The starting design is a 78-residue minibinder against an integral membrane protein from Aspergillaceae. Its first helix lies along a largely hydrophobic face of the target's helices, while its second touches one end of that site.

Target: MTIEPHNLGLNLLRLAPLVLSTASLMCGVDQANALRPFSKSPLAKTGGSVLPHWFSGFFDTTIYAVGLSYPLAFATALLNVGKYVGDLDDTTRYLYWAGAAFSAGHFLYGPVAMKIIARMCDKENPGVQNTQTTHEWLDMNFTRIITVDGPAWIMYFAAVLSAASFP

Starting design: NRKVLKIIKLIILVYILIFRKHQLKHAKNLLKLVKKYHKDHDDDDDDDEEVKELKKKIKKIKIIIFQEKIDVIIVAIS

Here is the predicted structure of the unmutated complex.
């Protein structure tokens, strides 16, 4: 990112998709690290039994990070290839566009994610079923990170580097 | 590009710290729920290993947060 005082707003816009997608990617990693113990013995039965209460609290705080950071990363990426594209070269424009496409792909996992979350939050499910549901979430989350969240971050990282001038 | 890489490194470190603090909050909540579960269903000491392991994890996370705070400061002043 180039330091130009008269273009602070534009410099922040160039950086915004990366900053916002970093939050989203870290959220995915945080979920994997937090839920992995529930998928493994020896916390199996006790962990499964407390999972709905624990995850409901965890999800309530996490929804704001995911619910805001990913739409804003997508929107700011589109601004970088649209209204505020300015003099960005073709490579940088391609990278922001690719990142926006991957960010849009994140929303395709929304319906599946919400179904799994509803099952994890159901306090009437037996602990063994909650262990299985945890495996489903971890698999979906890993697939989502590999196919969309990670690639989006990489594209935005490369876009910022490509847009930066080297004095 | 070194200046840009330092800025990106700082951003990543700050987010790691924020999410580590989030991890600590929810590990403490998990410990609270596991303790309540054992009290409600069984007063035996056979479940002390689960509580001990969670307490160990919480202590480990606190140490990591301290180290990450130092890392943020070092990068910020470099």
């Amino acid at each position: 990112m180039t330091i130009e005082p008269h273009n602070l707003g534009l410099n922040l816009l160039r950086l915004a998709p990366l900053v916002l997608s970093t939050a989203s990617l870290m959220c995915g990693v945080d979920q994997a690290n937090a839920l992995r113990p529930f998928s493994k013995s020896p916390l199996a039965k006790t962990g499964g039994s407390v999972l709905p209460h624990w995850f409901s609290g965890f999800f309530d705080t996490t929804i704001y990070a995911v619910g805001l950071s990913y739409p804003l990363a997508f929107a700011t990426a589109l601004l970088n290839v649209g209204k505020y594209v300015g003099d960005l070269d073709d490579t940088t424009r391609y990278l922001y566009w690719a990142g926006a496409a991957f960010s849009a792909g994140h929303f395709l996992y929304g319906p599946v994610a919400m179904k799994i979350i509803a099952r994890m939050c159901d306090k009437e499910n037996p602990g063994v079923q909650n262990t299985q549901t945890t495996h489903e979430w971890l698999d979906m989350n890993f697939t989502r990170i590999i196919t969309v969240d990670g690639p989006a971050w990489i594209m935005y990282f490369a876009a910022v580097l490509s847009a930066a001038s080297f004095p | 590009n070194r200046k840009v890489l330092k800025i990106i490194k700082l951003i990543i470190l700050v987010y790691i710290l924020i999410f580590r603090k989030h991890q600590l909050k929810h590990a403490k909540n998990l410990l609270k729920l596991v303790k309540k579960y054992h009290k409600d269903h069984d007063d035996d000491d056979d479940d002390d290993e689960e509580v001990k392991e969670l307490k160990k994890k919480i202590k480990k996370i606190k140490i990591i947060i301290f180290q990450e705070k130092i890392d943020v400061i070092i990068v910020a002043i470099s």

All structures and binding effects here are computed, not measured. Each design mutates the parent, the best binder so far.

## Design 1

Binder Val4 rests against target Ala164, and binder Asn29 grazes target Trp54. Is Val4Leu with Asn29Arg an upgrade?

Prediction: Yes, a large upgrade, and the new parent. Leu4 meets target Val160. Arg29 lies against target Trp54 and Gly57 and hydrogen-bonds to the His53 and Trp54 backbone. Arginine's reach plausibly helps, though either mutation could contribute.

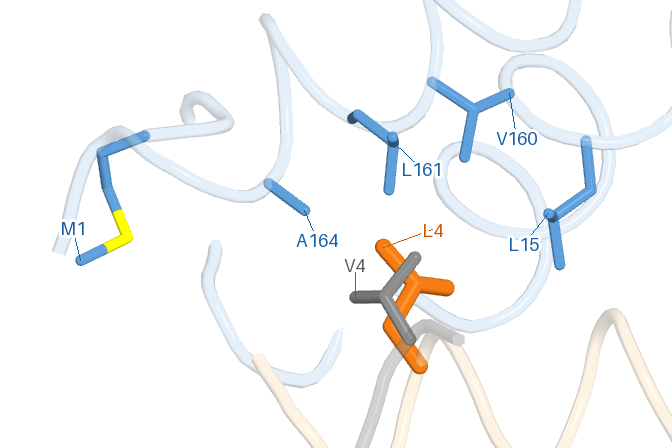
Val4Leu, with the old side chain gray, the new orange, and target residues including Val160 and Ala164 blue. In every panel, a dashed line is a polar contact in that particular model; a bond that most other predictions lack is treated as absent in the text.

## Design 2

Binder Gln23 brushes target Asp30 and Asn33, and binder Glu53 contacts target Pro42. Does Gln23Thr with Glu53Lys tend to improve or spoil binding?

Prediction: It tends to spoil modelled binding, so the parent stays. Thr23 hydrogen-bonds to target Asp30, and Lys53 retains target Pro42. These contacts do not explain the decline.

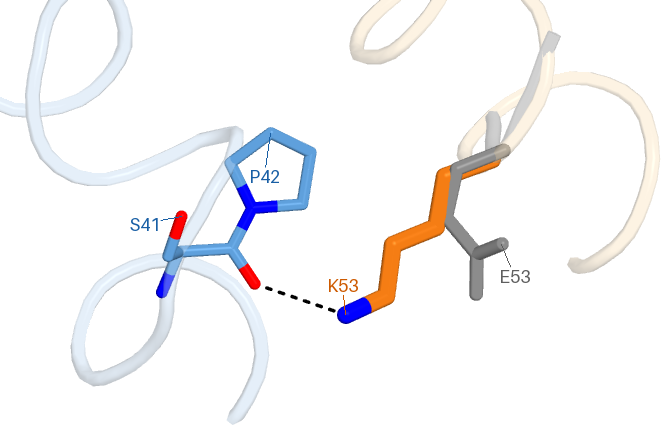
Glu53Lys beside target Ser41 and Pro42.

## Design 3

Binder Arg29 holds the target backbone at His53 and Trp54, and binder Glu49 touches target Pro42. Are Arg29Ser and Glu49Arg tolerated without loss of affinity?

Prediction: No, much predicted affinity is lost, and no reliable pose emerges. Serine is probably too short to replace arginine's hydrogen bonds, but Glu49Arg may also hurt.

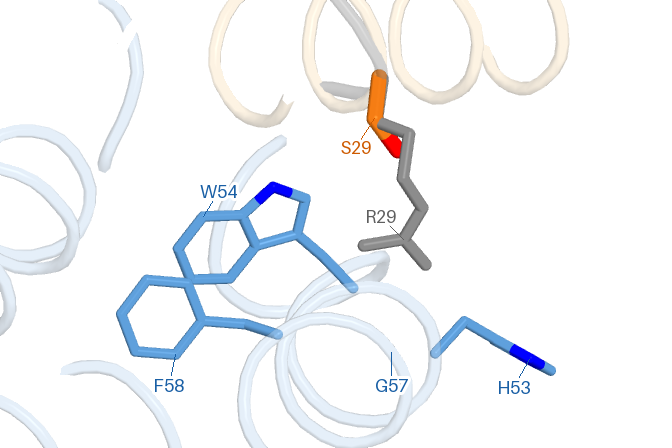
Arg29Ser beside target His53 and Trp54.

## Design 4

Binder Leu5 contacts target Phe157, while binder Glu50 and Leu54 meet target Leu43, the glutamate also hydrogen-bonding to target Thr46. What do Leu5Ala, Glu50Met and Leu54Ala do to affinity?

Prediction: They sharply lower expected affinity, leaving the binder's placement uncertain. Methionine cannot reproduce those hydrogen bonds and alanines bury less surface, so both effects may count.

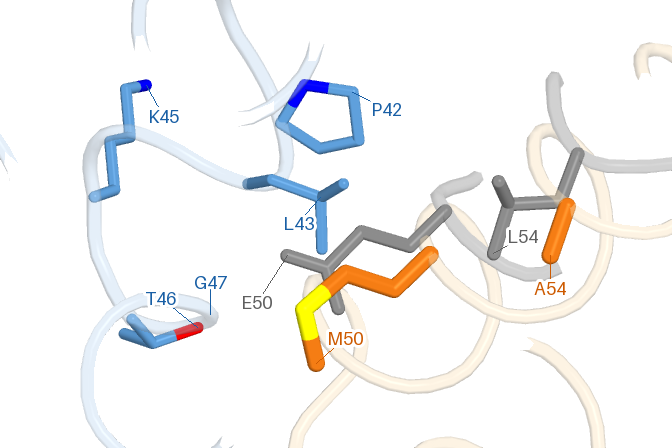
Glu50Met and Leu54Ala near target Leu43 and Thr46.

## Design 5

Binder Phe19 covers target Met26, Cys27 and Asp30; binder Tyr37 covers target Thr46, Ser49 and Val50; binder Glu49 meets target Pro42. Phe19Met, Tyr37Ile and Glu49Gln: keep or toss?

Prediction: Toss; computed binding worsens. Met19 contacts target Val29 and Asp30, Ile37 retains only target Val50, and Gln49 skims target Pro42. Losing two broad rings probably thins the packing.

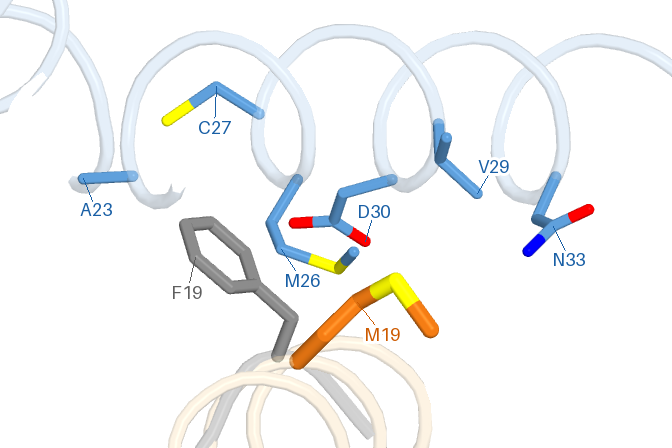
Phe19Met near target Met26, Cys27 and Asp30.

## Design 6

Binder Tyr15 lies on target Val19, Thr22 and Ala23, hydrogen-bonding to the Val19 backbone. Binder Tyr37 spans target Thr46, Ser49 and Val50. Is Tyr15Ala with Tyr37Asn an upgrade?

Prediction: No, a large downgrade, with no dependable pose. Shrinking both side chains likely removes support at two distant points along the helix.

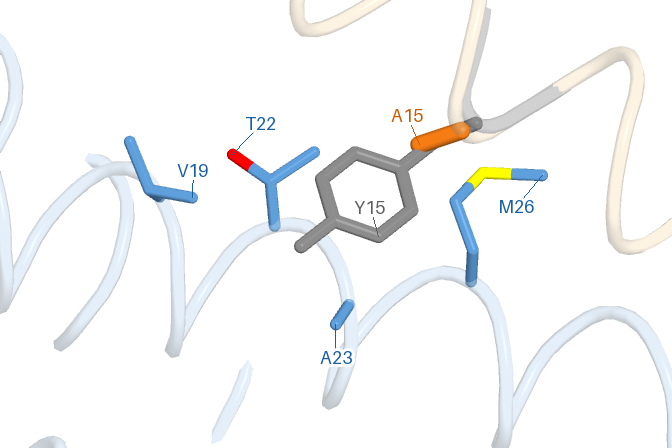
Tyr15Ala near target Val19, Thr22 and Ala23.

## Design 7

Binder Glu53 touches target Pro42, and binder Lys57 hydrogen-bonds to target Asn33's backbone. Does Glu53Lys with Lys57Tyr tend to improve or spoil binding?

Prediction: It tends to improve modelled binding, and both carry forward. Lys53 only grazes target Ser41, while Tyr57 preserves the hydrogen bond and adds target Pro37. Aromatic rings sit well on proline, which may help this pair.

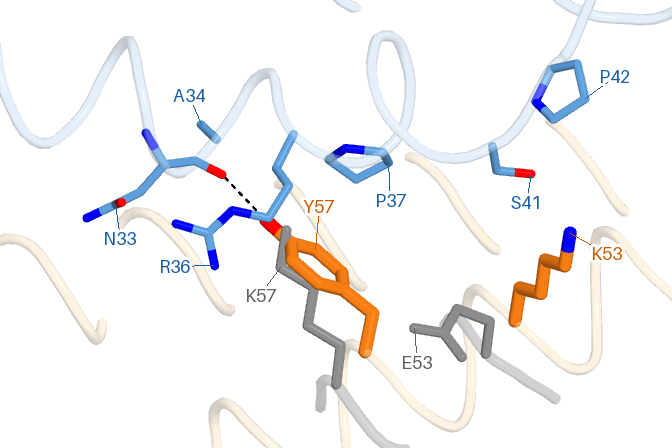
Lys57Tyr and Glu53Lys near target Asn33, Pro37 and Pro42.

## Design 8

Binder Tyr15 contacts target Val19, Thr22 and Ala23; binder Leu33 meets target Val50 and Trp54; binder Lys53 brushes target Ser41. Are Tyr15Ile, Leu33Ile and Lys53Tyr tolerated without loss of affinity?

Prediction: Yes, predicted affinity even improves, making this the parent. Ile15 trades its predecessor's hydrogen bond for contact with target Met26, Ile33 adds target His53, and Tyr53 covers target Pro37 and Pro42. The added packing apparently outweighs contacts lost near the binder's N-terminus.

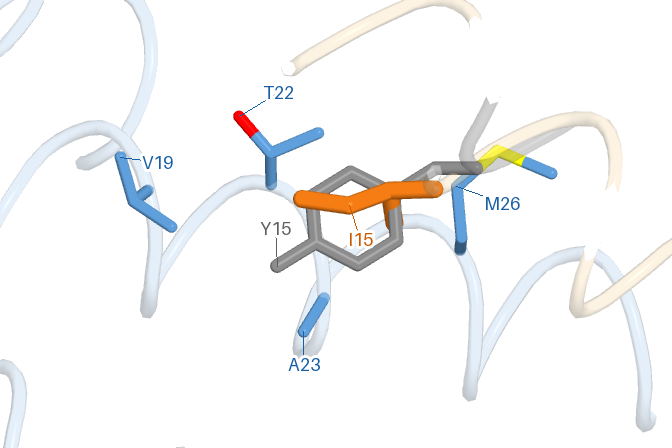
Tyr15Ile near target Thr22, Ala23 and Met26.

## Design 9

Binder Ile11 touches target Val19; binder Leu30 nestles against target Phe38 and Trp54; binder Tyr37 hydrogen-bonds to target Ser49. What do Ile11Leu, Leu30Lys and Tyr37Met do to affinity?

Prediction: They greatly lower expected affinity, and the binder cannot be placed reliably. Burying lysine's charge between aromatic rings is a plausible cause, though it is not tested alone.

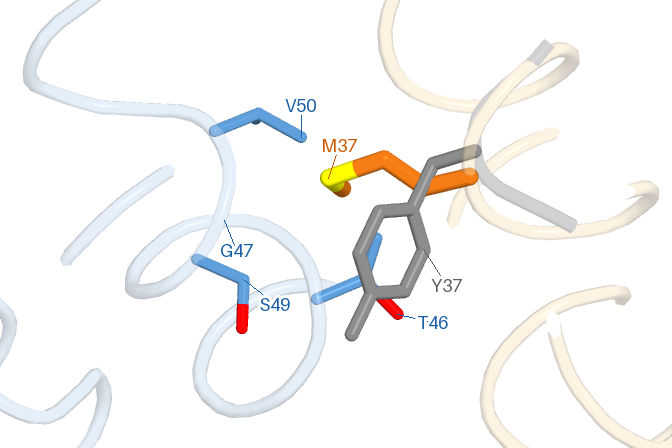
Tyr37Met, laid onto the parent's pose, near target Thr46, Ser49 and Val50.

## Design 10

Binder Lys3 has no lasting partner; binder Ile8 contacts target Leu15, Leu18 and Phe157; binder Leu54 meets target Leu43. Lys3Glu, Ile8Trp and Leu54Ile: keep or toss?

Prediction: Toss; computed binding worsens greatly. Glu3 remains free, Ile54 retains target Leu43, and Trp8 loses target Phe157. Tryptophan may be too bulky, but the contacts hardly explain so large a drop.

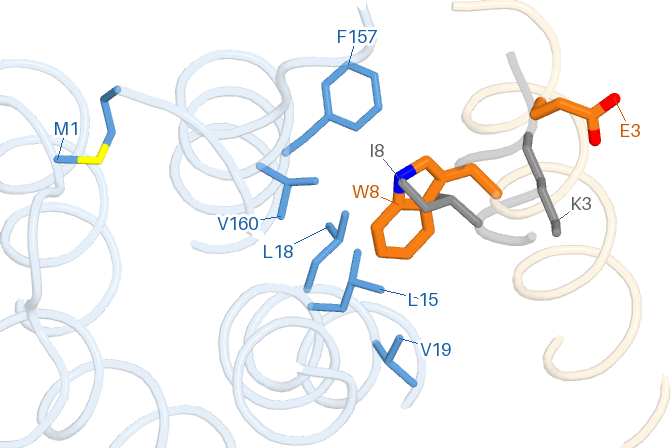
Ile8Trp and Lys3Glu with target Leu15, Leu18 and Phe157.

## Design 11

Binder Ile11 touches target Val19, and binder Phe19 covers target Ala23, Met26, Cys27 and Asp30. Binder His26 hydrogen-bonds to target Trp54 and Thr61. Are Ile11Arg, Phe19Ala and His26Phe an upgrade?

Prediction: No, a large downgrade. The pose shifts, Arg11 and Ala19 only skim the target, and Phe26 contacts target Asp30, Ala34, Trp54 and Phe58 without hydrogen bonds. Lost packing and polar anchoring probably compound each other.

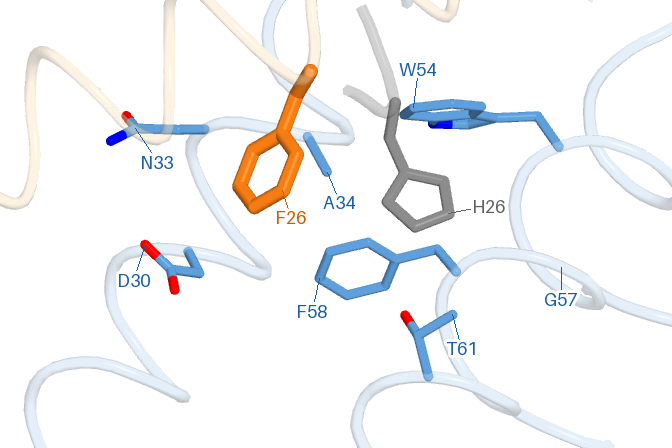
His26Phe near target Trp54, Phe58 and Thr61.

## Design 12

Binder Leu30 contacts target Phe38 and Trp54, and binder His38 meets target Thr46. Does Leu30Tyr with His38Tyr tend to improve or spoil binding?

Prediction: It tends to spoil modelled binding. Both positions keep their partners, and Tyr30 adds target Leu43 and Val50. Its larger ring and hydroxyl may fit this nonpolar pocket poorly.

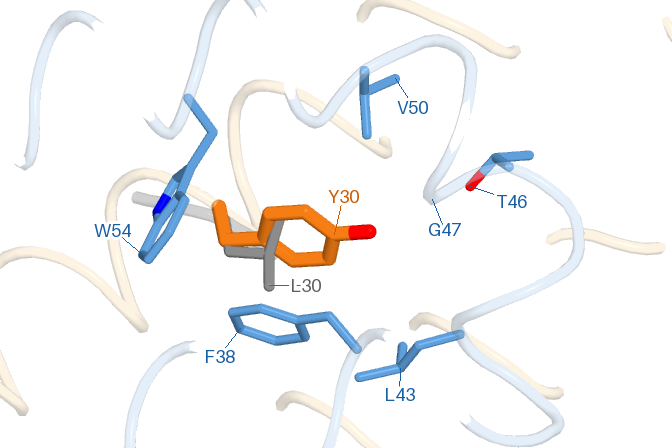
Leu30Tyr near target Phe38, Leu43, Val50 and Trp54.

## Design 13

Binder Ile7 grazes target Met1, and binder Arg29 bonds to the target's His53 and Trp54 backbone. Are Ile7Thr and Arg29His tolerated without loss of affinity?

Prediction: No, predicted affinity is lost. Thr7 still grazes target Met1, while His29 loses the hydrogen bonds and merely brushes target Trp54. Like serine, histidine probably lacks the reach.

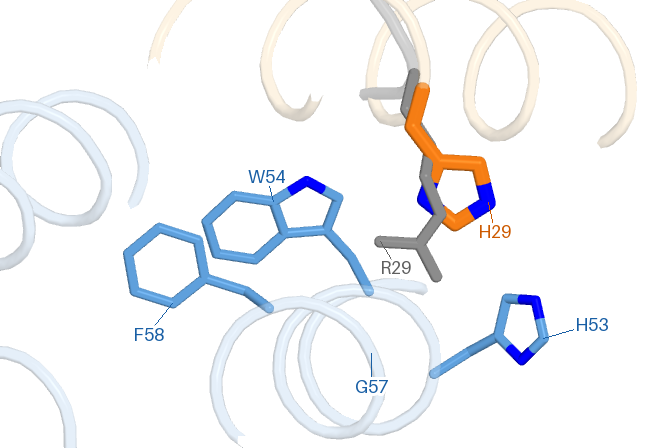
Arg29His beside target His53 and Trp54.

## Design 14

Binder Ile12 meets target Thr22, and binder Tyr57 engages target Asn33 and Pro37. What do Ile12Tyr and Tyr57Ile do to affinity?

Prediction: They lower expected affinity. Tyr12 retains target Thr22 and Ile57 retains target Pro37, but the hydrogen bond to target Asn33 disappears. Lysine and tyrosine both supply that bond, so its absence may matter.

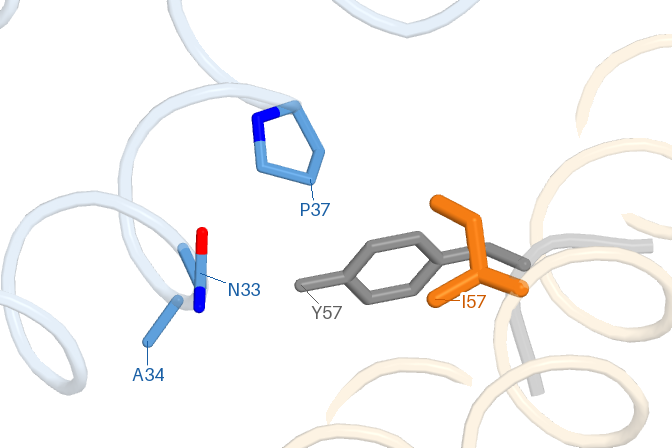
Tyr57Ile near target Asn33 and Pro37.

## Design 15

Binder Phe19 covers target Ala23, Met26, Cys27 and Asp30. Binder Glu49, Glu50 and Leu54 sit along target Pro42, Leu43 and Thr46. Phe19Asn, Glu49Asp, Glu50Gln and Leu54Met: keep or toss?

Prediction: Toss; computed binding worsens sharply. Asn19 retains only target Met26, while the other three largely preserve their contacts, including the hydrogen bond to target Thr46. The missing ring is again a suspect.

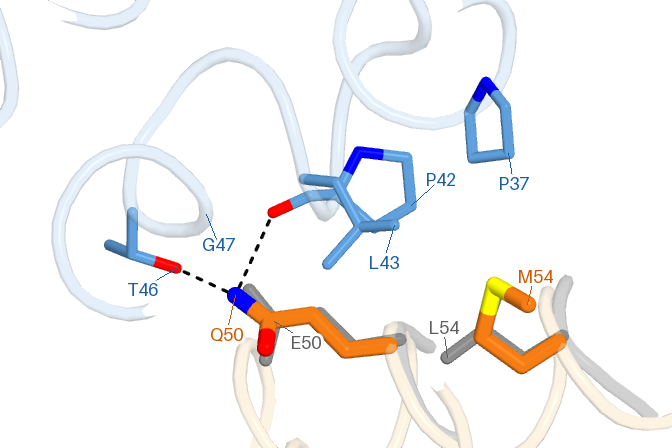
Glu50Gln and Leu54Met near target Pro42, Leu43 and Thr46.

## Design 16

Binder Gln23 contacts target Asn33, which binder Arg20 only brushes; binder Ala27 and Val72 lack stable partners. Are Arg20Tyr, Gln23Thr, Ala27Leu and Val72Ile an upgrade?

Prediction: Yes, an upgrade, and all four are kept. Tyr20 meets target Met26, and Thr23 hydrogen-bonds to target Asp30 while touching Asn33 and Ala34. Leu27 skims target Ala34 and Pro37, and Ile72 remains free. Fuller central packing may help, but Gln23Thr also appears in the discarded Design 2, so its own contribution is unclear.

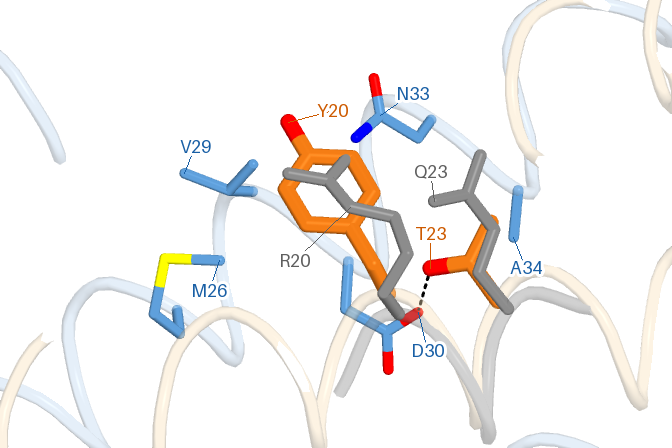
Gln23Thr and Arg20Tyr near target Met26, Asp30 and Asn33.

## What this target wants

Design 16 is the overall best. It inherits the gains of Designs 1, 7 and 8, has a confidently modelled interface, and is predicted to bind far better than the start.

Final design: NRKLLKIIKLIILVIILIFYKHTLKHLKRLLKIVKKYHKDHDDDDDDDEEVKYLKKYIKKIKIIIFQEKIDIIIVAIS

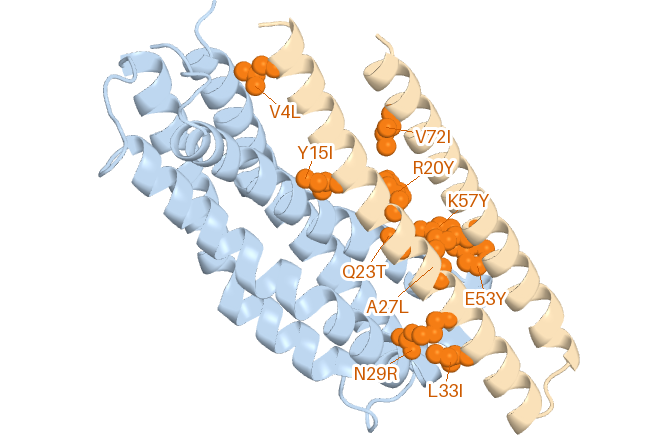
The final complex, with the target pale blue, the binder pale orange, and side chains differing from the start as orange spheres.

On the binder's first helix, the predictions favor aliphatic side chains at 8, 11, 12, 15, 30 and 33, with aromatic rings at 19, 37 and perhaps 20. Among these sit hydrogen-bonding residues: binder His22, Thr23 and His26 for target Asp30 and Thr61, and a long arginine at 29 for target Trp54's backbone. On the second helix, they favor Glu50 against target Thr46, Leu54 against target Leu43, and tyrosines at 53 and 57 over the target's prolines.

They disfavor charge at binder positions 11 and 30, bulky rings at 8 and 30, small side chains at 15, 19 and 37, and lost hydrogen bonds at 26, 29, 50 and 57. Because every design combines mutations, each single-position preference remains an inference.